# Editing a minibinder against an Acidisarcina polymorpha integrase

The target is an integrase from Acidisarcina polymorpha, possibly just one domain of it.

Target sequence: MDEMVTKGYAEPVKASFASLLPHYLKHQKPRLRQRSYERTSGIVENQLRPFFGSMPMASIRRAEIQEYVTERAGQISAGGVTKELNVLKHLLGLALNGN

Starting binder: SDAADEALDEIEEGFGANIRFFQKLAKNDPKLYQKLYEIELDRFDDDDDDDDDDGDDEFFRLLAEYDPEAARKAKIFEKAFDRLAKAVERRDKS

Predicted starting complex, target first:
Amino acid sequence: MDEMVTKGYAEPVKASFASLLPHYLKHQKPRLRQRSYERTSGIVENQLRPFFGSMPMASIRRAEIQEYVTERAGQISAGGVTKELNVLKHLLGLALNGN
Amino acid sequence: SDAADEALDEIEEGFGANIRFFQKLAKNDPKLYQKLYEIELDRFDDDDDDDDDDGDDEFFRLLAEYDPEAARKAKIFEKAFDRLAKAVERRDKS
């Protein structure tokens, strides 16, 4: 009875950012409208995974987030950065619950 | 940039403390842990056509029933991200 059932959950703290991504995207696909899912999956695969993917969740700190924001704000509009931050927020919020 | 720095500090502080809490919750009450995880998967709405999110209320209510301090810390984390996004928007418009 004390054993945790690890069904689709990432282990806390040591799980890499990338380990969350398949489950997250699979869950979002039926929940979001097609255009929203395409935007979200594009952000995940083209921006977040290359930048954060190999990082353990616990190693993502203010310096890493600041670097991401600074780099992206030089490439896209503030509205685009905000959308990327919302996806990042959701994934880091899952780390609060699924880490 | 002072506002962005404060938001980043709050994000880092809240994230670390909350990871340790949820590790313990996963061991102590795995059913509540799983329920909160599934609610969190549904909380975020990228379309933002409504300002209320029913999943947010349920998540924080269930967490607060178990541990009010943990619920407060999780809310601070979310608000800090919102402040960071607003700081980025202000920088572009000035």

None of these binders has been made or tested; every structure and binding effect is a prediction.

## E38R and F81E

For the binder edits E38R and F81E, the predicted consequence is a loss of binding relative to the starting design, our first incumbent. The mutant cannot be placed reliably on the target. E38, in helix 2, has no steady contact, but F81, in helix 4, rests against target L85, L88, K89 and L92. A charged glutamate probably suits that largely hydrophobic patch poorly.

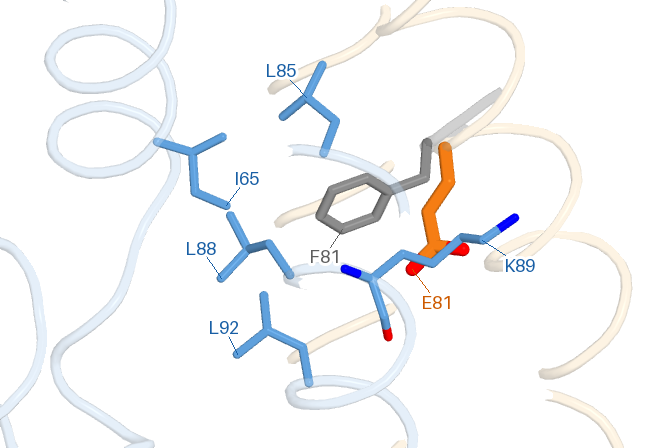
F81E overlaid on the earlier pose near target L85, L88, K89 and L92, with the old side chain gray, the new one orange and target residues blue. Only one of the repeated predictions is pictured each time, with dashes for its possible hydrogen bonds; a bond that most other predictions lack is treated as absent in the text.

## F81Y and A85L

After F81Y and A85L, the binder is predicted to bind more loosely, and its position is uncertain. Tyrosine adds a hydroxyl to the ring facing the target's leucines, while A85L enlarges a small side chain against target T82. Burying a polar group or crowding helix 4 could each be responsible.

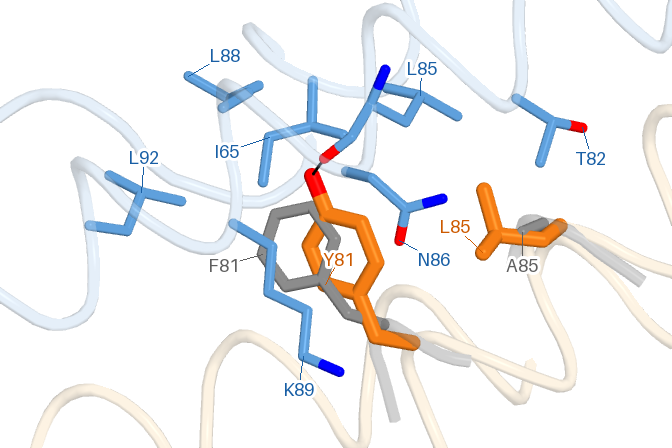
F81Y and A85L beside target T82, L85, L88, K89 and L92.

## Q34F, L36S and F44N

Against the incumbent, Q34F, L36S and F44N lose on predicted binding. No dependable complex emerges. In helix 2, Q34 has no steady partner and L36 only grazes target N97. The loop residue F44 does more, lying against target N86 and H90 and hydrogen-bonding to R31 through its backbone. Losing its ring is a plausible cause.

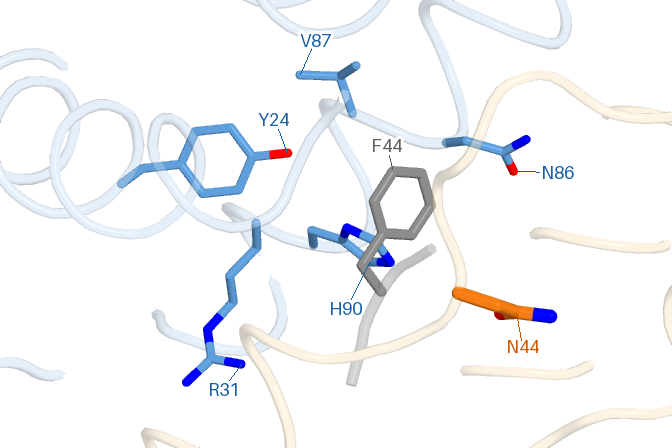
F44N near target R31, N86 and H90.

## L8M and Y37H

With L8M and Y37H included, the binder is expected to underperform the incumbent. L8, in helix 1, nestles against target R62, I65 and Q66. Y37, in helix 2, hydrogen-bonds to target H23 and touches N97 and G98. Methionine is more flexible and histidine shorter, but without a trustworthy pose neither can be singled out.

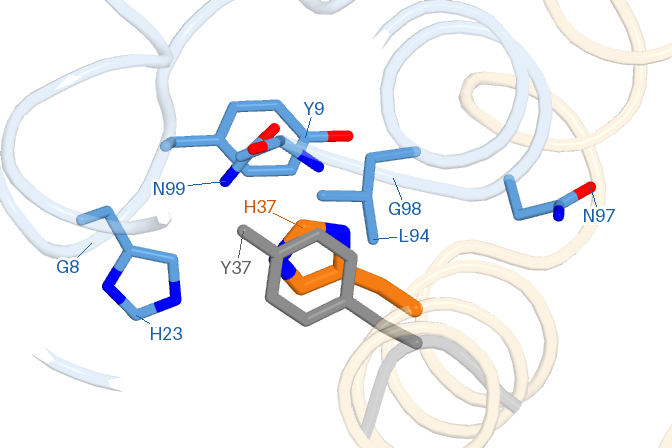
Y37H near target H23, N97 and G98.

## E40M, F59Y and E89K

The mutant with E40M, F59Y and E89K is modelled as a greatly improved binder and becomes the incumbent. In helix 2, M40 keeps the backbone hydrogen bond to target H90 and the contacts with G93 and L94, and now also leans on H90. Methionine plausibly suits this fairly nonpolar surface better than a carboxylate.

Y59, in helix 3, still just brushes target N97. Binder K89, in helix 4, stays against target A78 but loses the hydrogen bond to T82. The backbones of binder L41 and R43 also gain bonds to target R31.

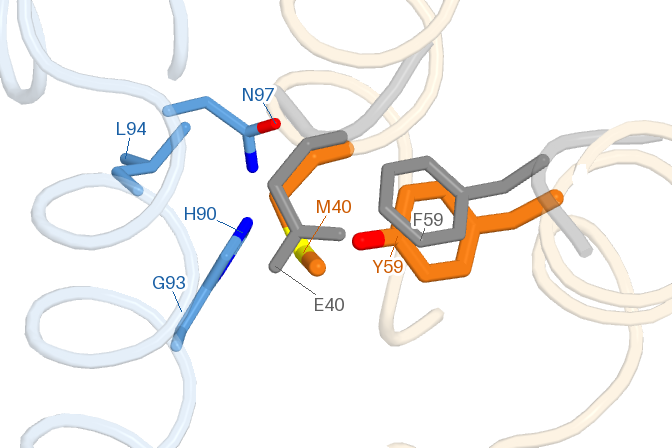
E40M and F59Y beside target H90, G93, L94 and N97.

## M40F and K89E

Compared with the incumbent, the binder carrying M40F and K89E shows a predicted loss of affinity. F40 keeps methionine's contacts and reaches target N97, while E89 restores the hydrogen bond to target T82. These added contacts do not explain the decline.

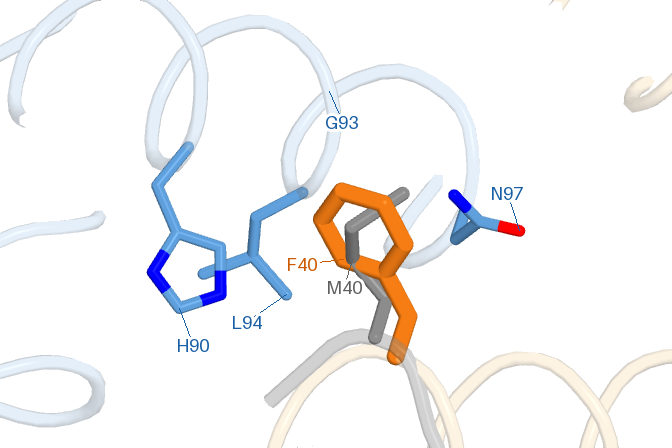
M40F beside target H90, G93, L94 and N97.

## Q23K and D82W

For Q23K and D82W, the computed result is a large loss of binding. The mutant has no well-defined placement. Q23, in helix 1, only skims target V13, whereas D82, in helix 4, forms a salt bridge with the target's K89. Tryptophan cannot supply that charge, which makes it the likelier culprit.

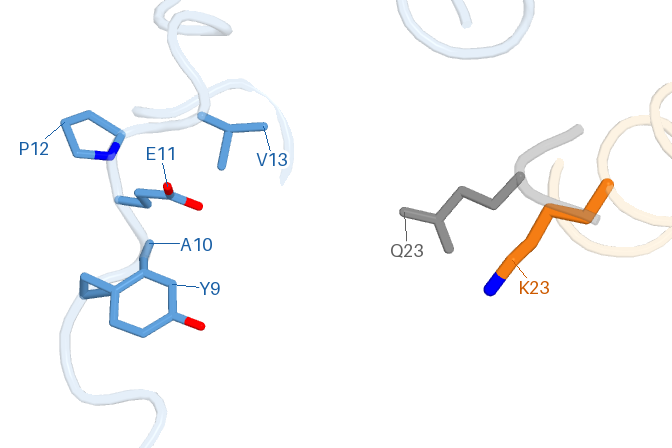
Q23K near target P12 and V13.

## F15A and D46P

After F15A and D46P, the binder is predicted to bind tighter, and both edits are kept. In helix 1, A15 retains contact with target L96 but no longer reaches L92. In the loop, P46 trades a hydrogen bond to target S36 for contact with L32. Proline may stiffen this aspartate-rich stretch while offering the leucine a nonpolar neighbor. The large ring at binder position 15 appears dispensable.

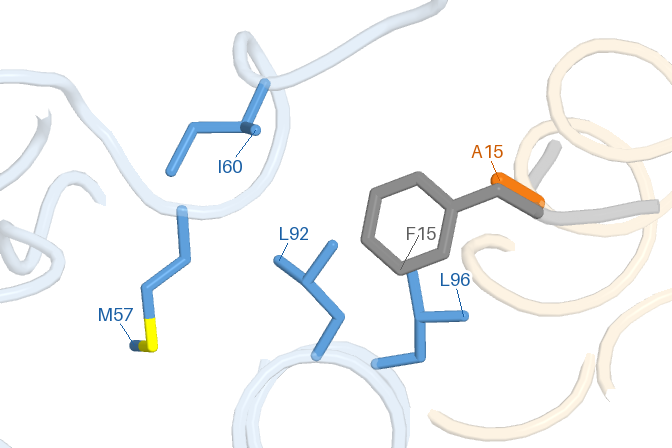
F15A near target L92 and L96.

## I19E, Y37K and D92E

Against the incumbent, I19E, Y37K and D92E win on computed binding, and all are carried forward. E92, in helix 4, touches target A78 and hydrogen-bonds to its backbone, probably because glutamate reaches farther than aspartate, which has no steady contact in the incumbent. Binder D47 also regains a salt bridge with target R33.

The other edits shed contacts. E19, in helix 1, has only a light hold on target L96 and A58, and K37 gives up tyrosine's contact with target H23, merely grazing L94 and N97.

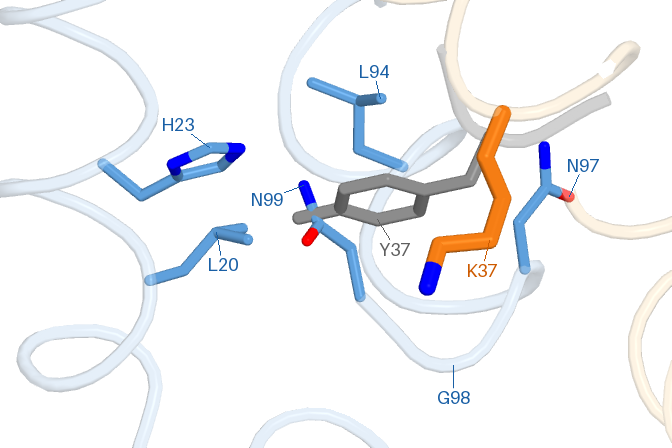
Y37K near target H23, L94, N97 and G98.

## E58P and V88L

With E58P and V88L included, the binder is expected to outbind the incumbent, and it takes over. Position 58, in helix 3, has no steady target contact either way. In helix 4, L88 keeps target V81 and exchanges A78 for V69, so the longer side chain may fill this hydrophobic patch better. Binder L41 also picks up target H23.

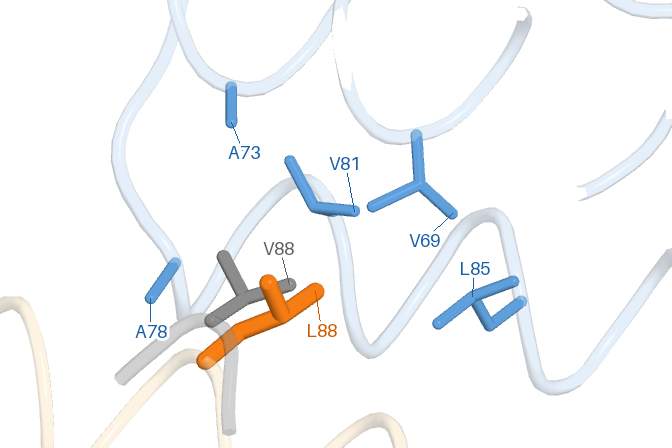
V88L beside target V69, A78 and V81.

## L41A, D45V and K93A

The mutant with L41A, D45V and K93A is modelled as a weaker binder. L41, in helix 2, fits among target H23, Y24, H27 and L94. Alanine keeps only H27, and the backbone bonds to Q28 and R31 disappear. In the loop, V45 moves onto target N86 and H90, apparently without making up the difference. Binder position 93 has no steady contact before or after.

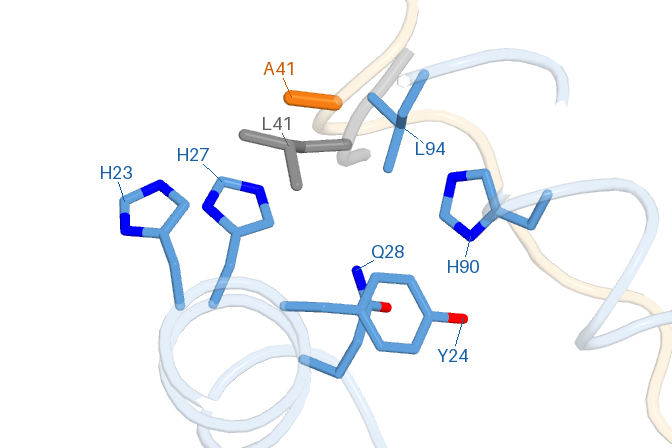
L41A among target H23, Y24, H27, Q28 and L94.

## D48G and E78D

Compared with the incumbent, the binder carrying D48G and E78D shows a large predicted loss of affinity. This comes despite a new salt bridge from D78, in helix 4, to the target's K89. Loop position 48 has no steady contact, but nearby F44 gains new neighbors, L41 loses target H23, and both L41 and R43 lose backbone bonds to target R31. Glycine's flexibility may unsettle the loop.

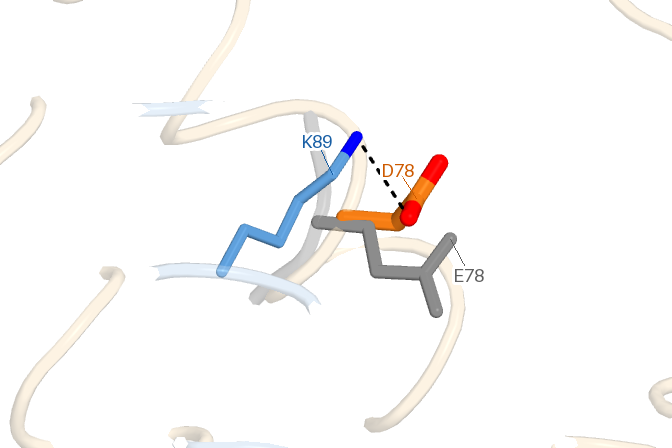
E78D beside target K89.

## L41A and A85K

For L41A and A85K, the computed effect on binding is a steep loss. A41 keeps its backbone bonds this time, but again lets go of target H23, Y24 and L94. K85 stays against target T82 and hydrogen-bonds to N86, yet brings a positive charge close to the target's K89. Lost packing and repulsion probably both contribute.

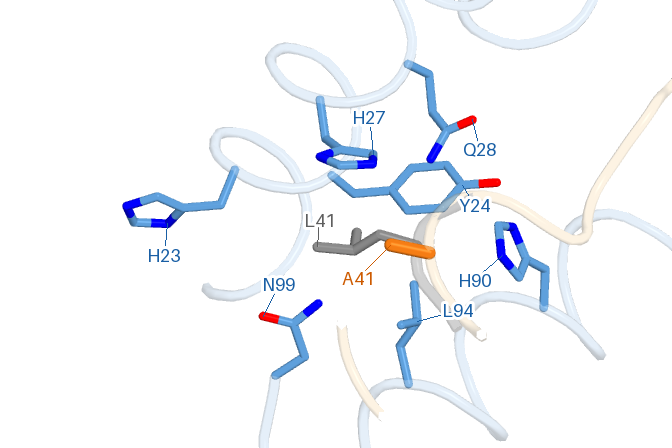
L41A near target H23, Y24, H27 and L94.

## E12Y and D45L

After E12Y and D45L, the binder is expected to bind far more loosely, with no credible pose. E12, in helix 1, lies against target R61 and R62 and hydrogen-bonds to the R62 backbone. A bulky, neutral tyrosine presumably fits these arginines less well. D45 has only glancing contact with target R31 and L32, though leucine could alter the loop.

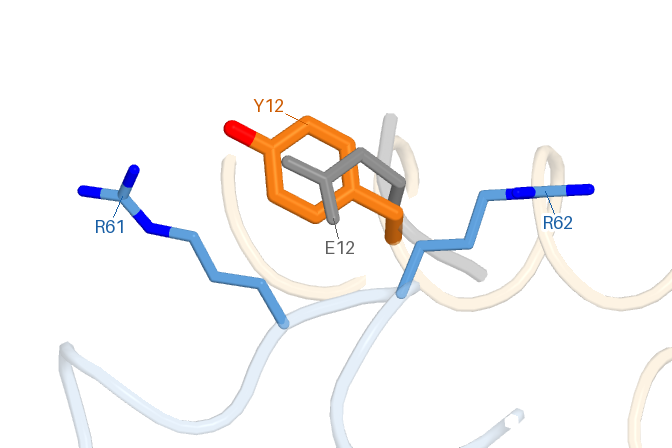
E12Y beside target R61 and R62.

## K37L, M40Y and K89Y

Against the incumbent, K37L, M40Y and K89Y lose on predicted binding by a wide margin. The edited positions offer little explanation: L37 remains peripheral, Y40 adds a hydrogen bond to the backbone of target H90, and Y89 still touches target A78. Elsewhere, L41 loses target H23 and F44 shifts from target K89 to N86, suggesting a subtly different fit.

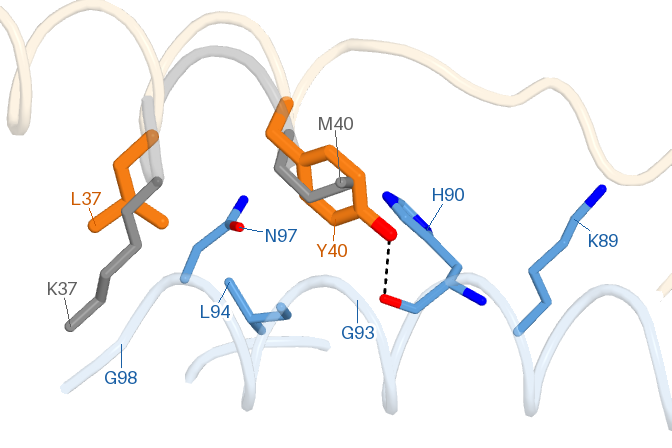
M40Y and K37L near target H90, G93, L94 and N97.

## N18F and F77Y

With N18F and F77Y included, the binder is expected to fall far short of the incumbent. Position 18 in helix 1 and position 77 in helix 4 both touch target L96 before and after, so their contacts leave the drop unexplained. A new ring or an added hydroxyl may be awkward beside that leucine.

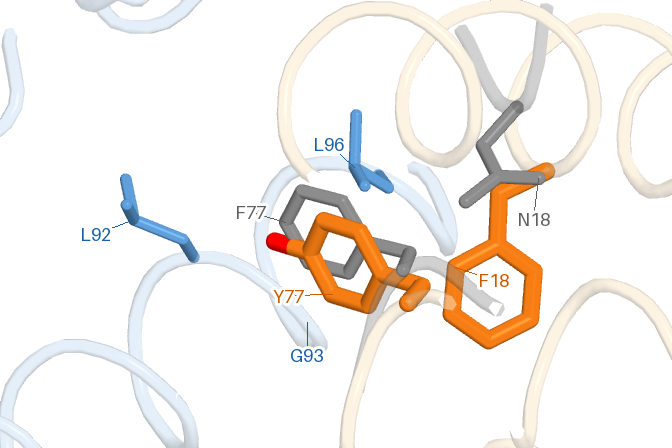
F77Y and N18F near target L92, G93 and L96.

## R43V and K89T

The mutant with R43V and K89T is modelled as a badly compromised binder, and its docking is uncertain. R43 bonds to target R31 through its backbone, while binder K89 rests on target A78. Valine and threonine both branch close to the main chain, which might disturb the loop and helix 4 respectively.

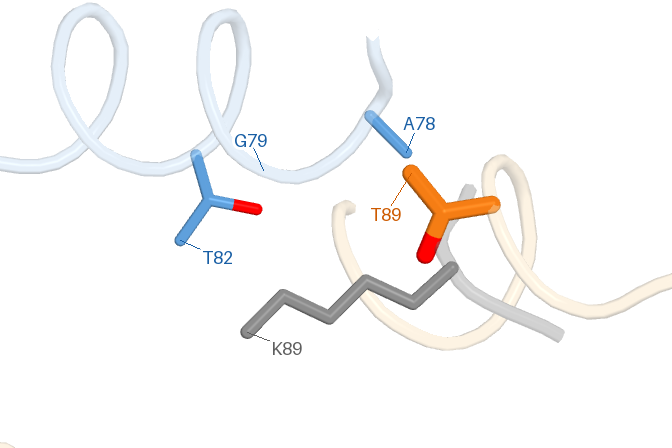
K89T overlaid on the earlier pose near target A78, G79 and T82.

## N18L and Y33A

Compared with the incumbent, the binder carrying N18L and Y33A shows a predicted gain in affinity, and both edits stay. L18 offers target L96 a hydrophobic partner with no rigid ring. In helix 2, A33 gives up tyrosine's hydrogen bonds to the backbone of target N97 and G98. Binder Y59 now settles against N97, perhaps using the freed space.

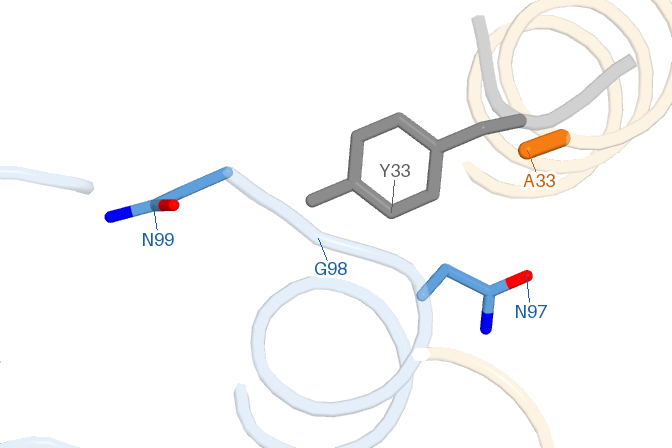
Y33A near target N97, G98 and N99.

## A15V and L84A

For A15V and L84A, the predicted outcome is a large loss of binding. V15 keeps target L96 but loses R61, although binder E12 gains a salt bridge to that arginine. In helix 4, A84 no longer reaches target L85, and nearby L88 loses target V81. A weakened hydrophobic patch is a reasonable explanation, though valine may also contribute.

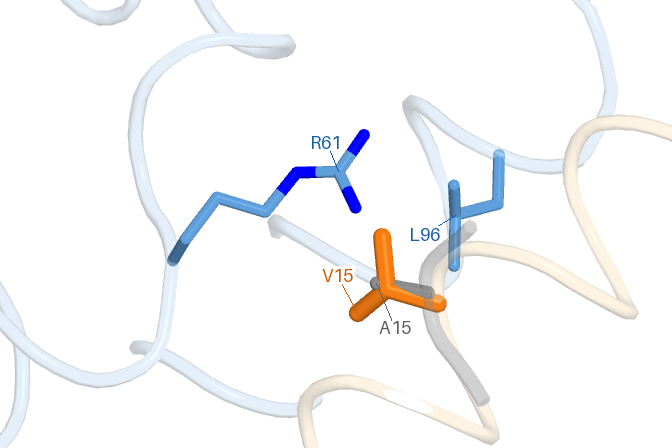
A15V beside target R61 and L96.

## The final design

The overall best is the mutant that added N18L and Y33A. It also carries F15A, I19E, Y37K, E40M, D46P, E58P, F59Y, V88L, E89K and D92E. It is predicted to bind far better than the start, with a confidently modelled interface.

Final binder: SDAADEALDEIEEGAGALERFFQKLAKNDPKLAQKLKEIMLDRFDPDDDDDDDDGDDPYFRLLAEYDPEAARKAKIFEKAFDRLAKALKRREKS

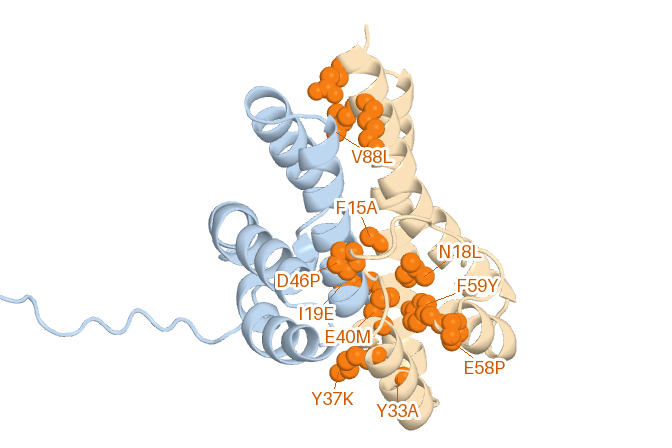
The final complex, with the target pale blue, the binder pale orange and side chains that differ from the start as orange spheres.

## What this target wants

Because the edits came in groups, these preferences are inferences. The predictions favor hydrophobic side chains of the right size: binder L41 among target H23, Y24, H27 and L94; M40 against H90, G93 and L94; and L84 and L88 on the patch formed by V69, V81 and L85. Around target L96, they favor binder A15, L18 and F77. They also favor retaining the binder's F44 and F81 rings near target K89.

Acidic residues suit the target's positive charges in the models. Binder D5, D9, E12 and E19 face target R61 and R62, D47 pairs with R33, and D82 pairs with K89. Binder E92 supplies the reach to bond with the backbone of target A78. Binder residues 41 to 44 hold target Q28 and R31 through their backbone, and proline at 46 appears to suit the loop.

The predictions argue against shrinking binder L41 or L84, putting aromatics at 40, adding polar groups at 77 or 81, enlarging A85, removing the charge of E12 or D82, and placing glycine at 48. An extra hydrogen bond or salt bridge is no guarantee, since several mutants gain one and are still predicted to bind worse.